Q: What surface of the target, a NUDIX domain-containing protein from Oceanospirillum, does this nanobody cover?

Target: MSRERIAALPVRKRKNRADEICLVTSRQHGYWMIPMGKKERKLSKADVARLEAYEEAGVLGTLSRRKCFAVNTCSGKKGKKRSVIIYPMKVRNILKRWPEKRERKRCWIPVKKLKKYLADKTLAKAISKQLI

Starting nanobody: EVQLVESGGGLVQAGGSLRLSCAASGFTFFLYVFGWYRQAPGKQRVVVASIDEVGNTNYPDSVKGRFTISRDNAKNTVYLQMNSLKPEDTAVYYCAKETPDDPFELHWGQGTQVTVSS

A: It covers a helix carrying target Asp47, Arg50, Leu51 and Tyr54, strands carrying Leu60, Thr62, Arg92 and Asn93, and a loop around Arg65. The binder's CDR1 lies against the helix, CDR2 meets the strands, and CDR3 reaches from the helix to the loop. Numbering is sequential along each chain, with no antibody scheme. All the structures and effects on binding here are computational judgments from a model's assessment of the interface, not measurements.

Q: In CDR1, binder Thr28 hydrogen-bonds to target Asp47 through both side chain and backbone. What does p.Thr28Arg do?

A: It is predicted to be harmless, but brings no gain, so threonine stays. The arginine gives up those bonds and rests against target Leu43 and Leu51, while binder Asp101 picks up target Ser64. The new packing may offset the lost bonds.

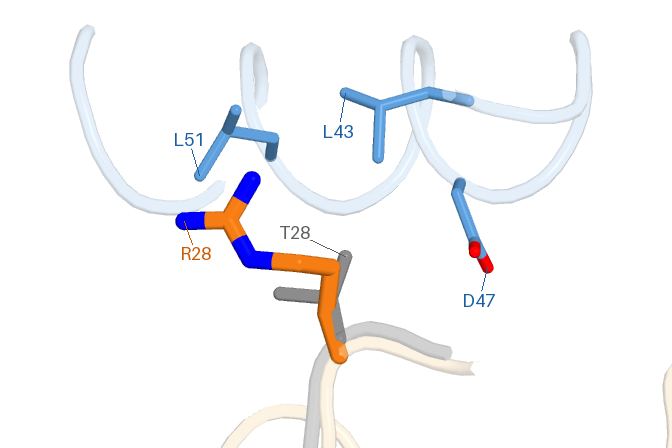
The p.Thr28Arg site, with the old side chain in gray, the new one in orange, and target Leu43, Asp47 and Leu51 in blue. Only one of the repeated predictions is pictured each time, with dashes for its possible hydrogen bonds; a bond that most other predictions lack is treated as absent in the text.

Q: Binder Val33, also in CDR1, leans on target Arg92. What about p.Val33Asp?

A: Predicted affinity falls steeply, and the mutation is dropped. The mutant cannot be placed reliably on the target, so any reason is tentative. Another carboxylate may be poorly accommodated where binder Glu53 and Glu98 already pair with that arginine.

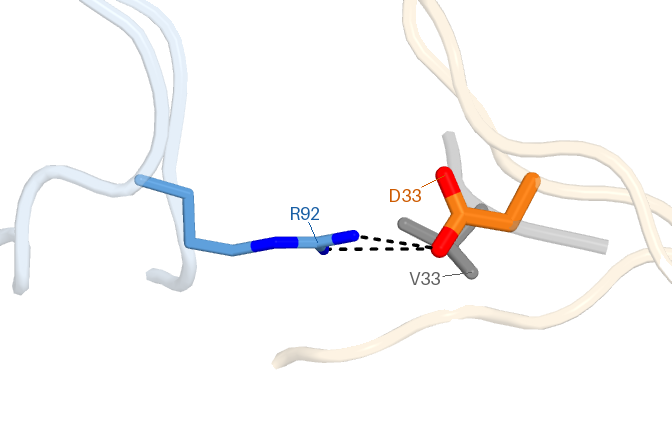
The p.Val33Asp site beside target Arg92.

Q: And p.Val33Ala, at the same contact with target Arg92?

A: This mutant is predicted to bind better and becomes the best design so far. Alanine only grazes the arginine. Binder Tyr32 gains a hydrogen bond to target Arg50 and binder Phe104 meets target Arg66, although binder Glu98 lets go of target Thr62 and Arg92, and binder Lys97 nears the like charge of target Arg65. A small, neutral side chain may let the loops settle more favorably.

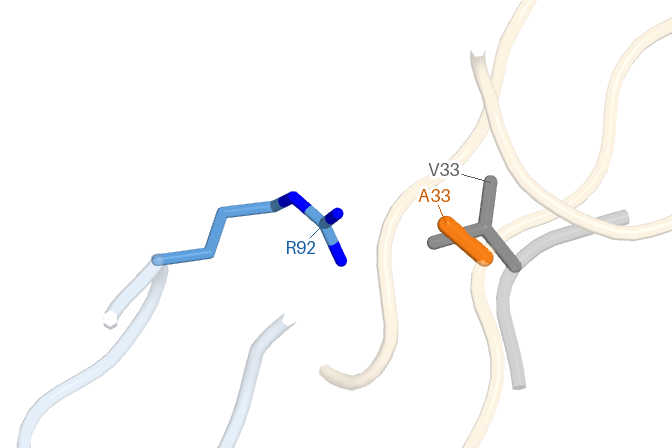
The p.Val33Ala site beside target Arg92.

Q: Binder Tyr32 in CDR1 now lies against target Asp47 and Arg50 and hydrogen-bonds to both. How does p.Tyr32Phe fare?

A: Predicted affinity is lower, so tyrosine is kept. The ring still touches Arg50, but Asp47 loses its contacts with both this position and binder Thr28. The missing hydroxyl probably helps hold CDR1 against the helix.

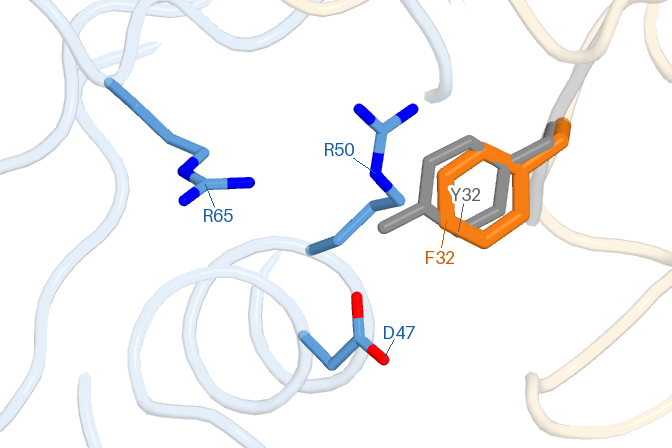
The p.Tyr32Phe site with target Asp47, Arg50 and Arg65.

Q: In CDR3, binder Glu98 forms a salt bridge with target Arg50. What happens with p.Glu98Asp?

A: Predicted affinity rises, and Asp98 joins Ala33 in the best design so far. The salt bridge survives, and binder Lys97 no longer sits close to target Arg65. The shorter acid may preserve the charge pair while positioning the loop to ease that repulsion.

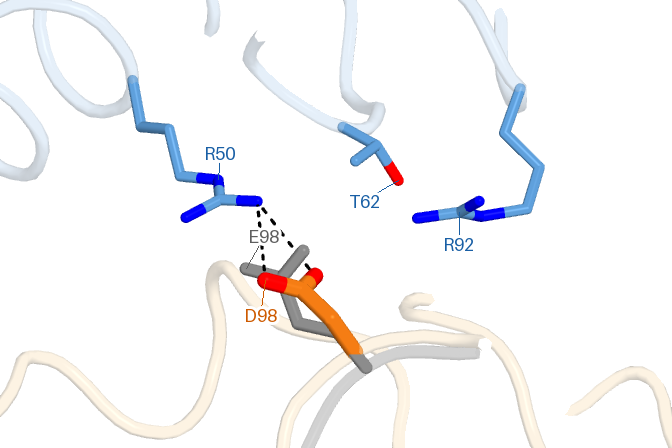
The p.Glu98Asp site with target Arg50, Thr62 and Arg92.

Q: Back at binder Tyr32, which bonds to target Asp47 and Arg50, what does p.Tyr32Lys do?

A: It is predicted to be very harmful and is set aside. Lysine forms a salt bridge with Asp47, but it also puts a positive charge beside Arg50, and binder Thr28 loses its bonds to Asp47. With opposite target charges so close together, attracting one seems to come at the price of repelling the other.

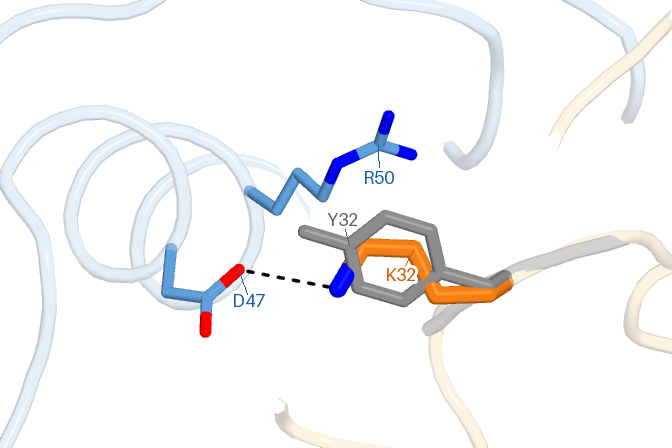
The p.Tyr32Lys site with target Asp47 and Arg50.

Q: In CDR2, binder Asp52 touches target Arg92 and hydrogen-bonds to target Asn93. What about p.Asp52Glu?

A: The mutant is predicted to bind worse, so aspartate stays. Glutamate keeps the same partners, but neighboring binder Glu53 loses its hydrogen bonds to target Asn93 and the backbone of target Gly61. The extra methylene probably nudges that neighbor out of position.

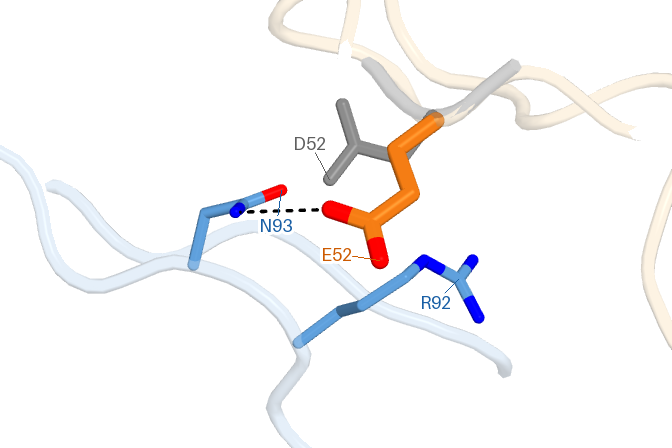
The p.Asp52Glu site with target Arg92 and Asn93.

Q: Binder Phe104 in CDR3 nestles against target Leu63, Ser64, Arg65 and Tyr87. How does p.Phe104Tyr compare?

A: Predicted affinity is about the same, and the best design so far stands. Tyrosine finds no lasting contact with the target, while binder Asp101 gains a salt bridge to target Lys90. The loop appears to trade one interaction for another.

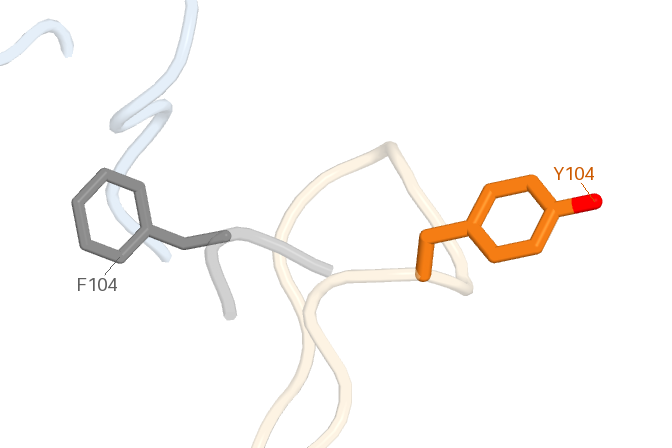
The p.Phe104Tyr site, with the old binder overlaid on the new pose and no target residue near enough to draw.

Q: What if the same ring, lying along target Leu63 to Arg65 and Tyr87, is replaced through p.Phe104Ser?

A: That is predicted to be harmless, with no advantage to carry forward. Serine has no stable target partner, but binder Asp98 and Thr99 gain hydrogen bonds to target Thr62 and Arg92, respectively, and binder Asp101 pairs with target Lys90. Polar contacts elsewhere in CDR3 may make up for the ring.

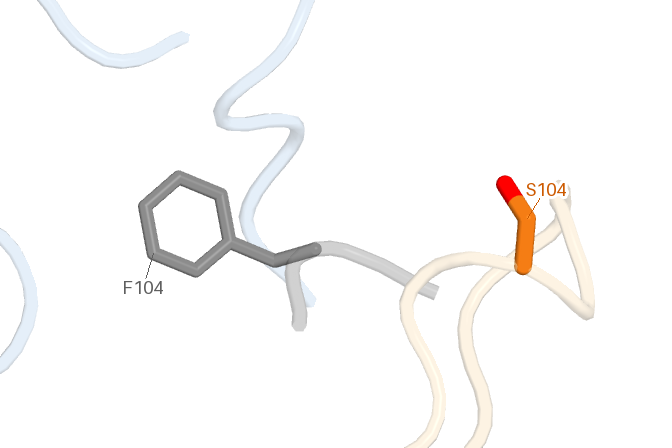
The p.Phe104Ser site, with the old binder overlaid on the new pose and no target residue within drawing range.

Q: Next door, binder Pro103 has no consistent contact with the target. What does p.Pro103Trp do?

A: Predicted affinity hardly moves, so proline remains. Tryptophan lies against target Val11, Ser64, Pro88, Met89 and Lys90, and its backbone hydrogen-bonds to Ser64. Binder Asp101 also pairs with Lys90. These contacts do not explain the lack of improvement.

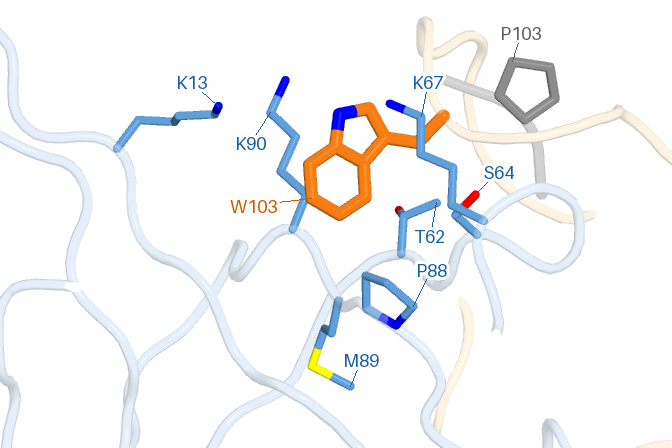
The p.Pro103Trp site, with the old binder overlaid on the new pose, among target residues including Ser64, Pro88, Met89 and Lys90.

Q: Binder Leu31 in CDR1 sits against target Arg50, Leu51 and Tyr54. What is the effect of p.Leu31Arg?

A: The mutant is predicted to bind far worse, and leucine is retained. No dependable bound arrangement emerges. A plausible reading is that arginine spoils a hydrophobic fit on the helix and brings positive charge too near Arg50.

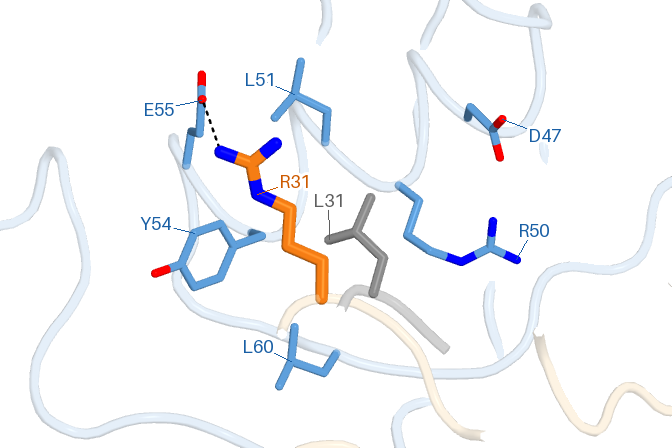
The p.Leu31Arg site with target Asp47, Arg50, Leu51, Tyr54, Glu55 and Leu60.

Q: How about p.Tyr32Asn, where the binder's tyrosine spans target Asp47 and Arg50?

A: Predicted affinity falls, and the mutation is not kept. Asparagine touches and hydrogen-bonds to Arg50 but makes no contact with Asp47. It is probably too short to serve both partners.

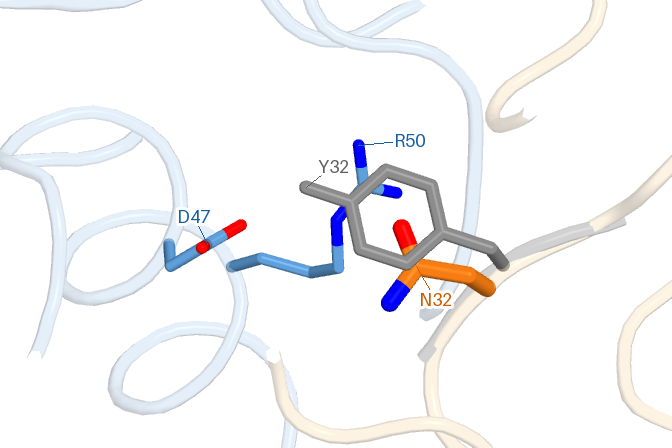
The p.Tyr32Asn site with target Asp47 and Arg50.

Q: Returning to binder Phe104 and its patch of target Leu63, Ser64, Arg65 and Tyr87, what does p.Phe104Arg do?

A: It is predicted to be roughly neutral, so phenylalanine stays. The arginine lies against target Arg66 despite their like charges, while binder Asp98 and Thr99 again bond to target Thr62 and Arg92. This end of CDR3 seems able to rearrange around very different side chains.

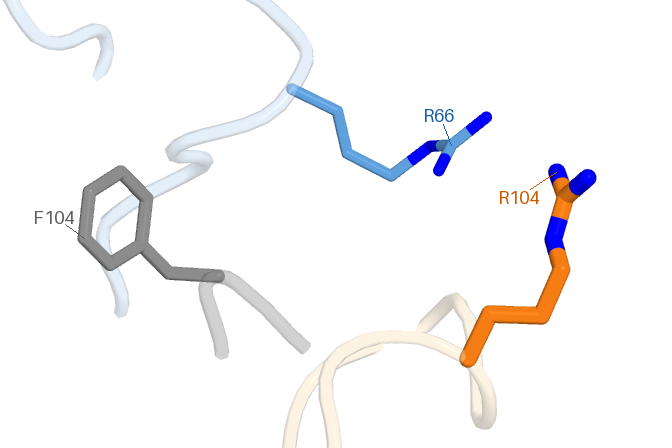
The p.Phe104Arg site beside target Arg66, with the old binder overlaid on the new pose.

Q: Binder Glu53 in CDR2 rests on target Leu60, forms a salt bridge with target Arg92, and hydrogen-bonds to the target's Asn93 and Gly61 backbone. What about p.Glu53Leu?

A: Predicted affinity is much lower, so glutamate is kept. The mutant's position on the target is too uncertain for contacts to be read. Leucine could in principle still cover Leu60, but its side chain offers neither charge nor hydrogen bonds, which likely accounts for the loss.

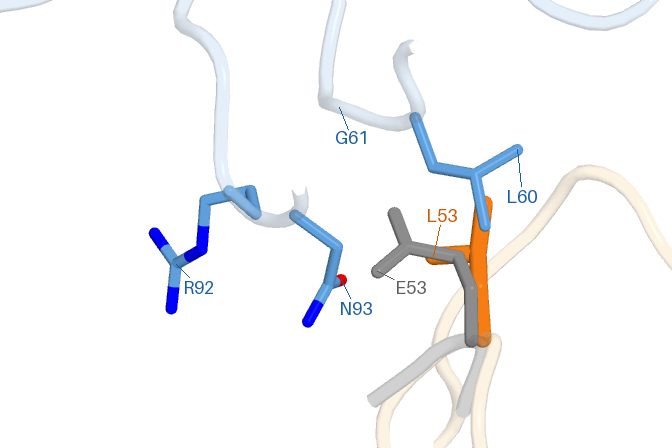
The p.Glu53Leu site with target Leu60, Gly61, Arg92 and Asn93.

Q: What happens when p.Tyr32Pro replaces the binder tyrosine that bonds to target Asp47 and Arg50?

A: It is predicted to be severely harmful and is discarded. The modelled complex is unreliable. Proline cannot supply the tyrosine's hydrogen bonds, and its constrained backbone may also distort CDR1.

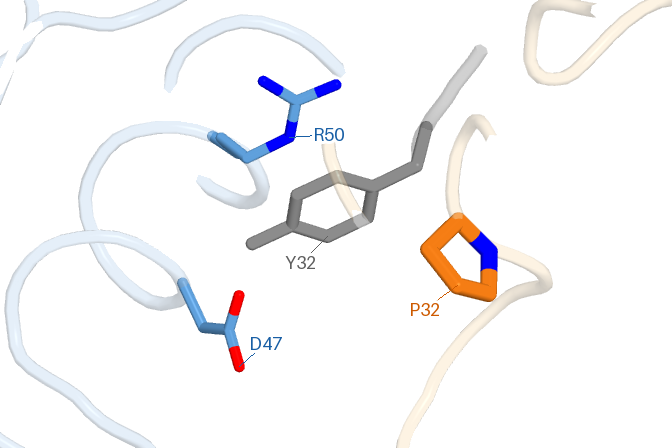
The p.Tyr32Pro site with target Asp47 and Arg50.

Q: And p.Asp52Leu, where the binder's aspartate touches target Arg92 and bonds to target Asn93?

A: Predicted affinity falls sharply, and aspartate stays. Leucine still touches Arg92, but Asn93 loses its hydrogen bonds to both this position and binder Glu53. Binder Tyr32 also loses its bond to target Arg50. New links from the binder's Leu31 backbone to Arg50 and from its Asp101 to target Lys90 apparently cannot replace that polar network.

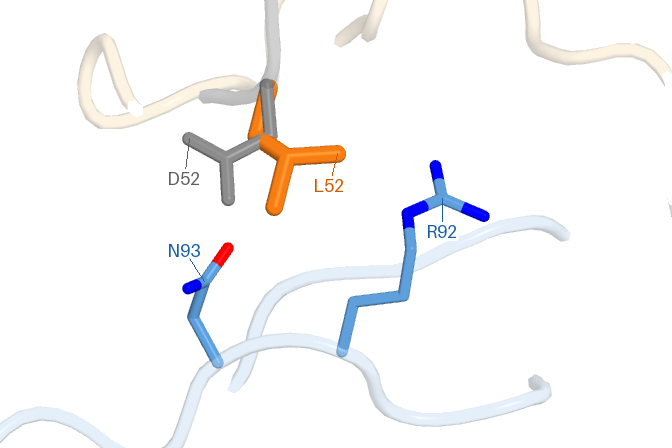
The p.Asp52Leu site with target Arg92 and Asn93.

Q: Which design is best overall?

A: It is the one carrying p.Val33Ala and p.Glu98Asp. It is predicted to bind far better than the starting nanobody, and its interface is modelled with confidence.

Final nanobody: EVQLVESGGGLVQAGGSLRLSCAASGFTFFLYAFGWYRQAPGKQRVVVASIDEVGNTNYPDSVKGRFTISRDNAKNTVYLQMNSLKPEDTAVYYCAKDTPDDPFELHWGQGTQVTVSS

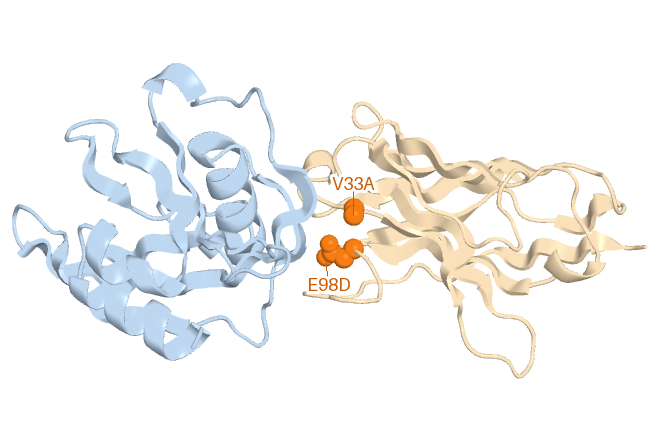
The whole final complex, with the target in pale blue, the binder in pale orange, and the side chains changed by p.Val33Ala and p.Glu98Asp as orange spheres.

Q: What does this target want from a binder?

A: On the helix, the predictions favor a hydrophobic binder Leu31 against target Arg50, Leu51 and Tyr54, and binder Tyr32, whose neutral ring and hydroxyl serve both target Asp47 and Arg50. Binder Asp98 also pairs with Arg50, and the shorter acid is preferred there. At binder position 33, small and uncharged alanine does best of the residues compared.

On the strands, they favor binder Asp52 and Glu53, a short acid and a longer one that together engage target Gly61, Arg92 and Asn93. Binder Phe30, Val54, Asp102 and Glu105 also touch the target, but no mutant tests their importance. Binder positions 28, 103 and 104 tolerate the substitutions considered, and extra contacts there bring no clear predicted gain.

The predictions argue against positive charge at binder position 31 or 32, an acid at 33, and any shortening of Tyr32 or loss of its hydroxyl. They also disfavor lengthening Asp52 or exchanging either of those CDR2 acids for a hydrophobic side chain such as leucine.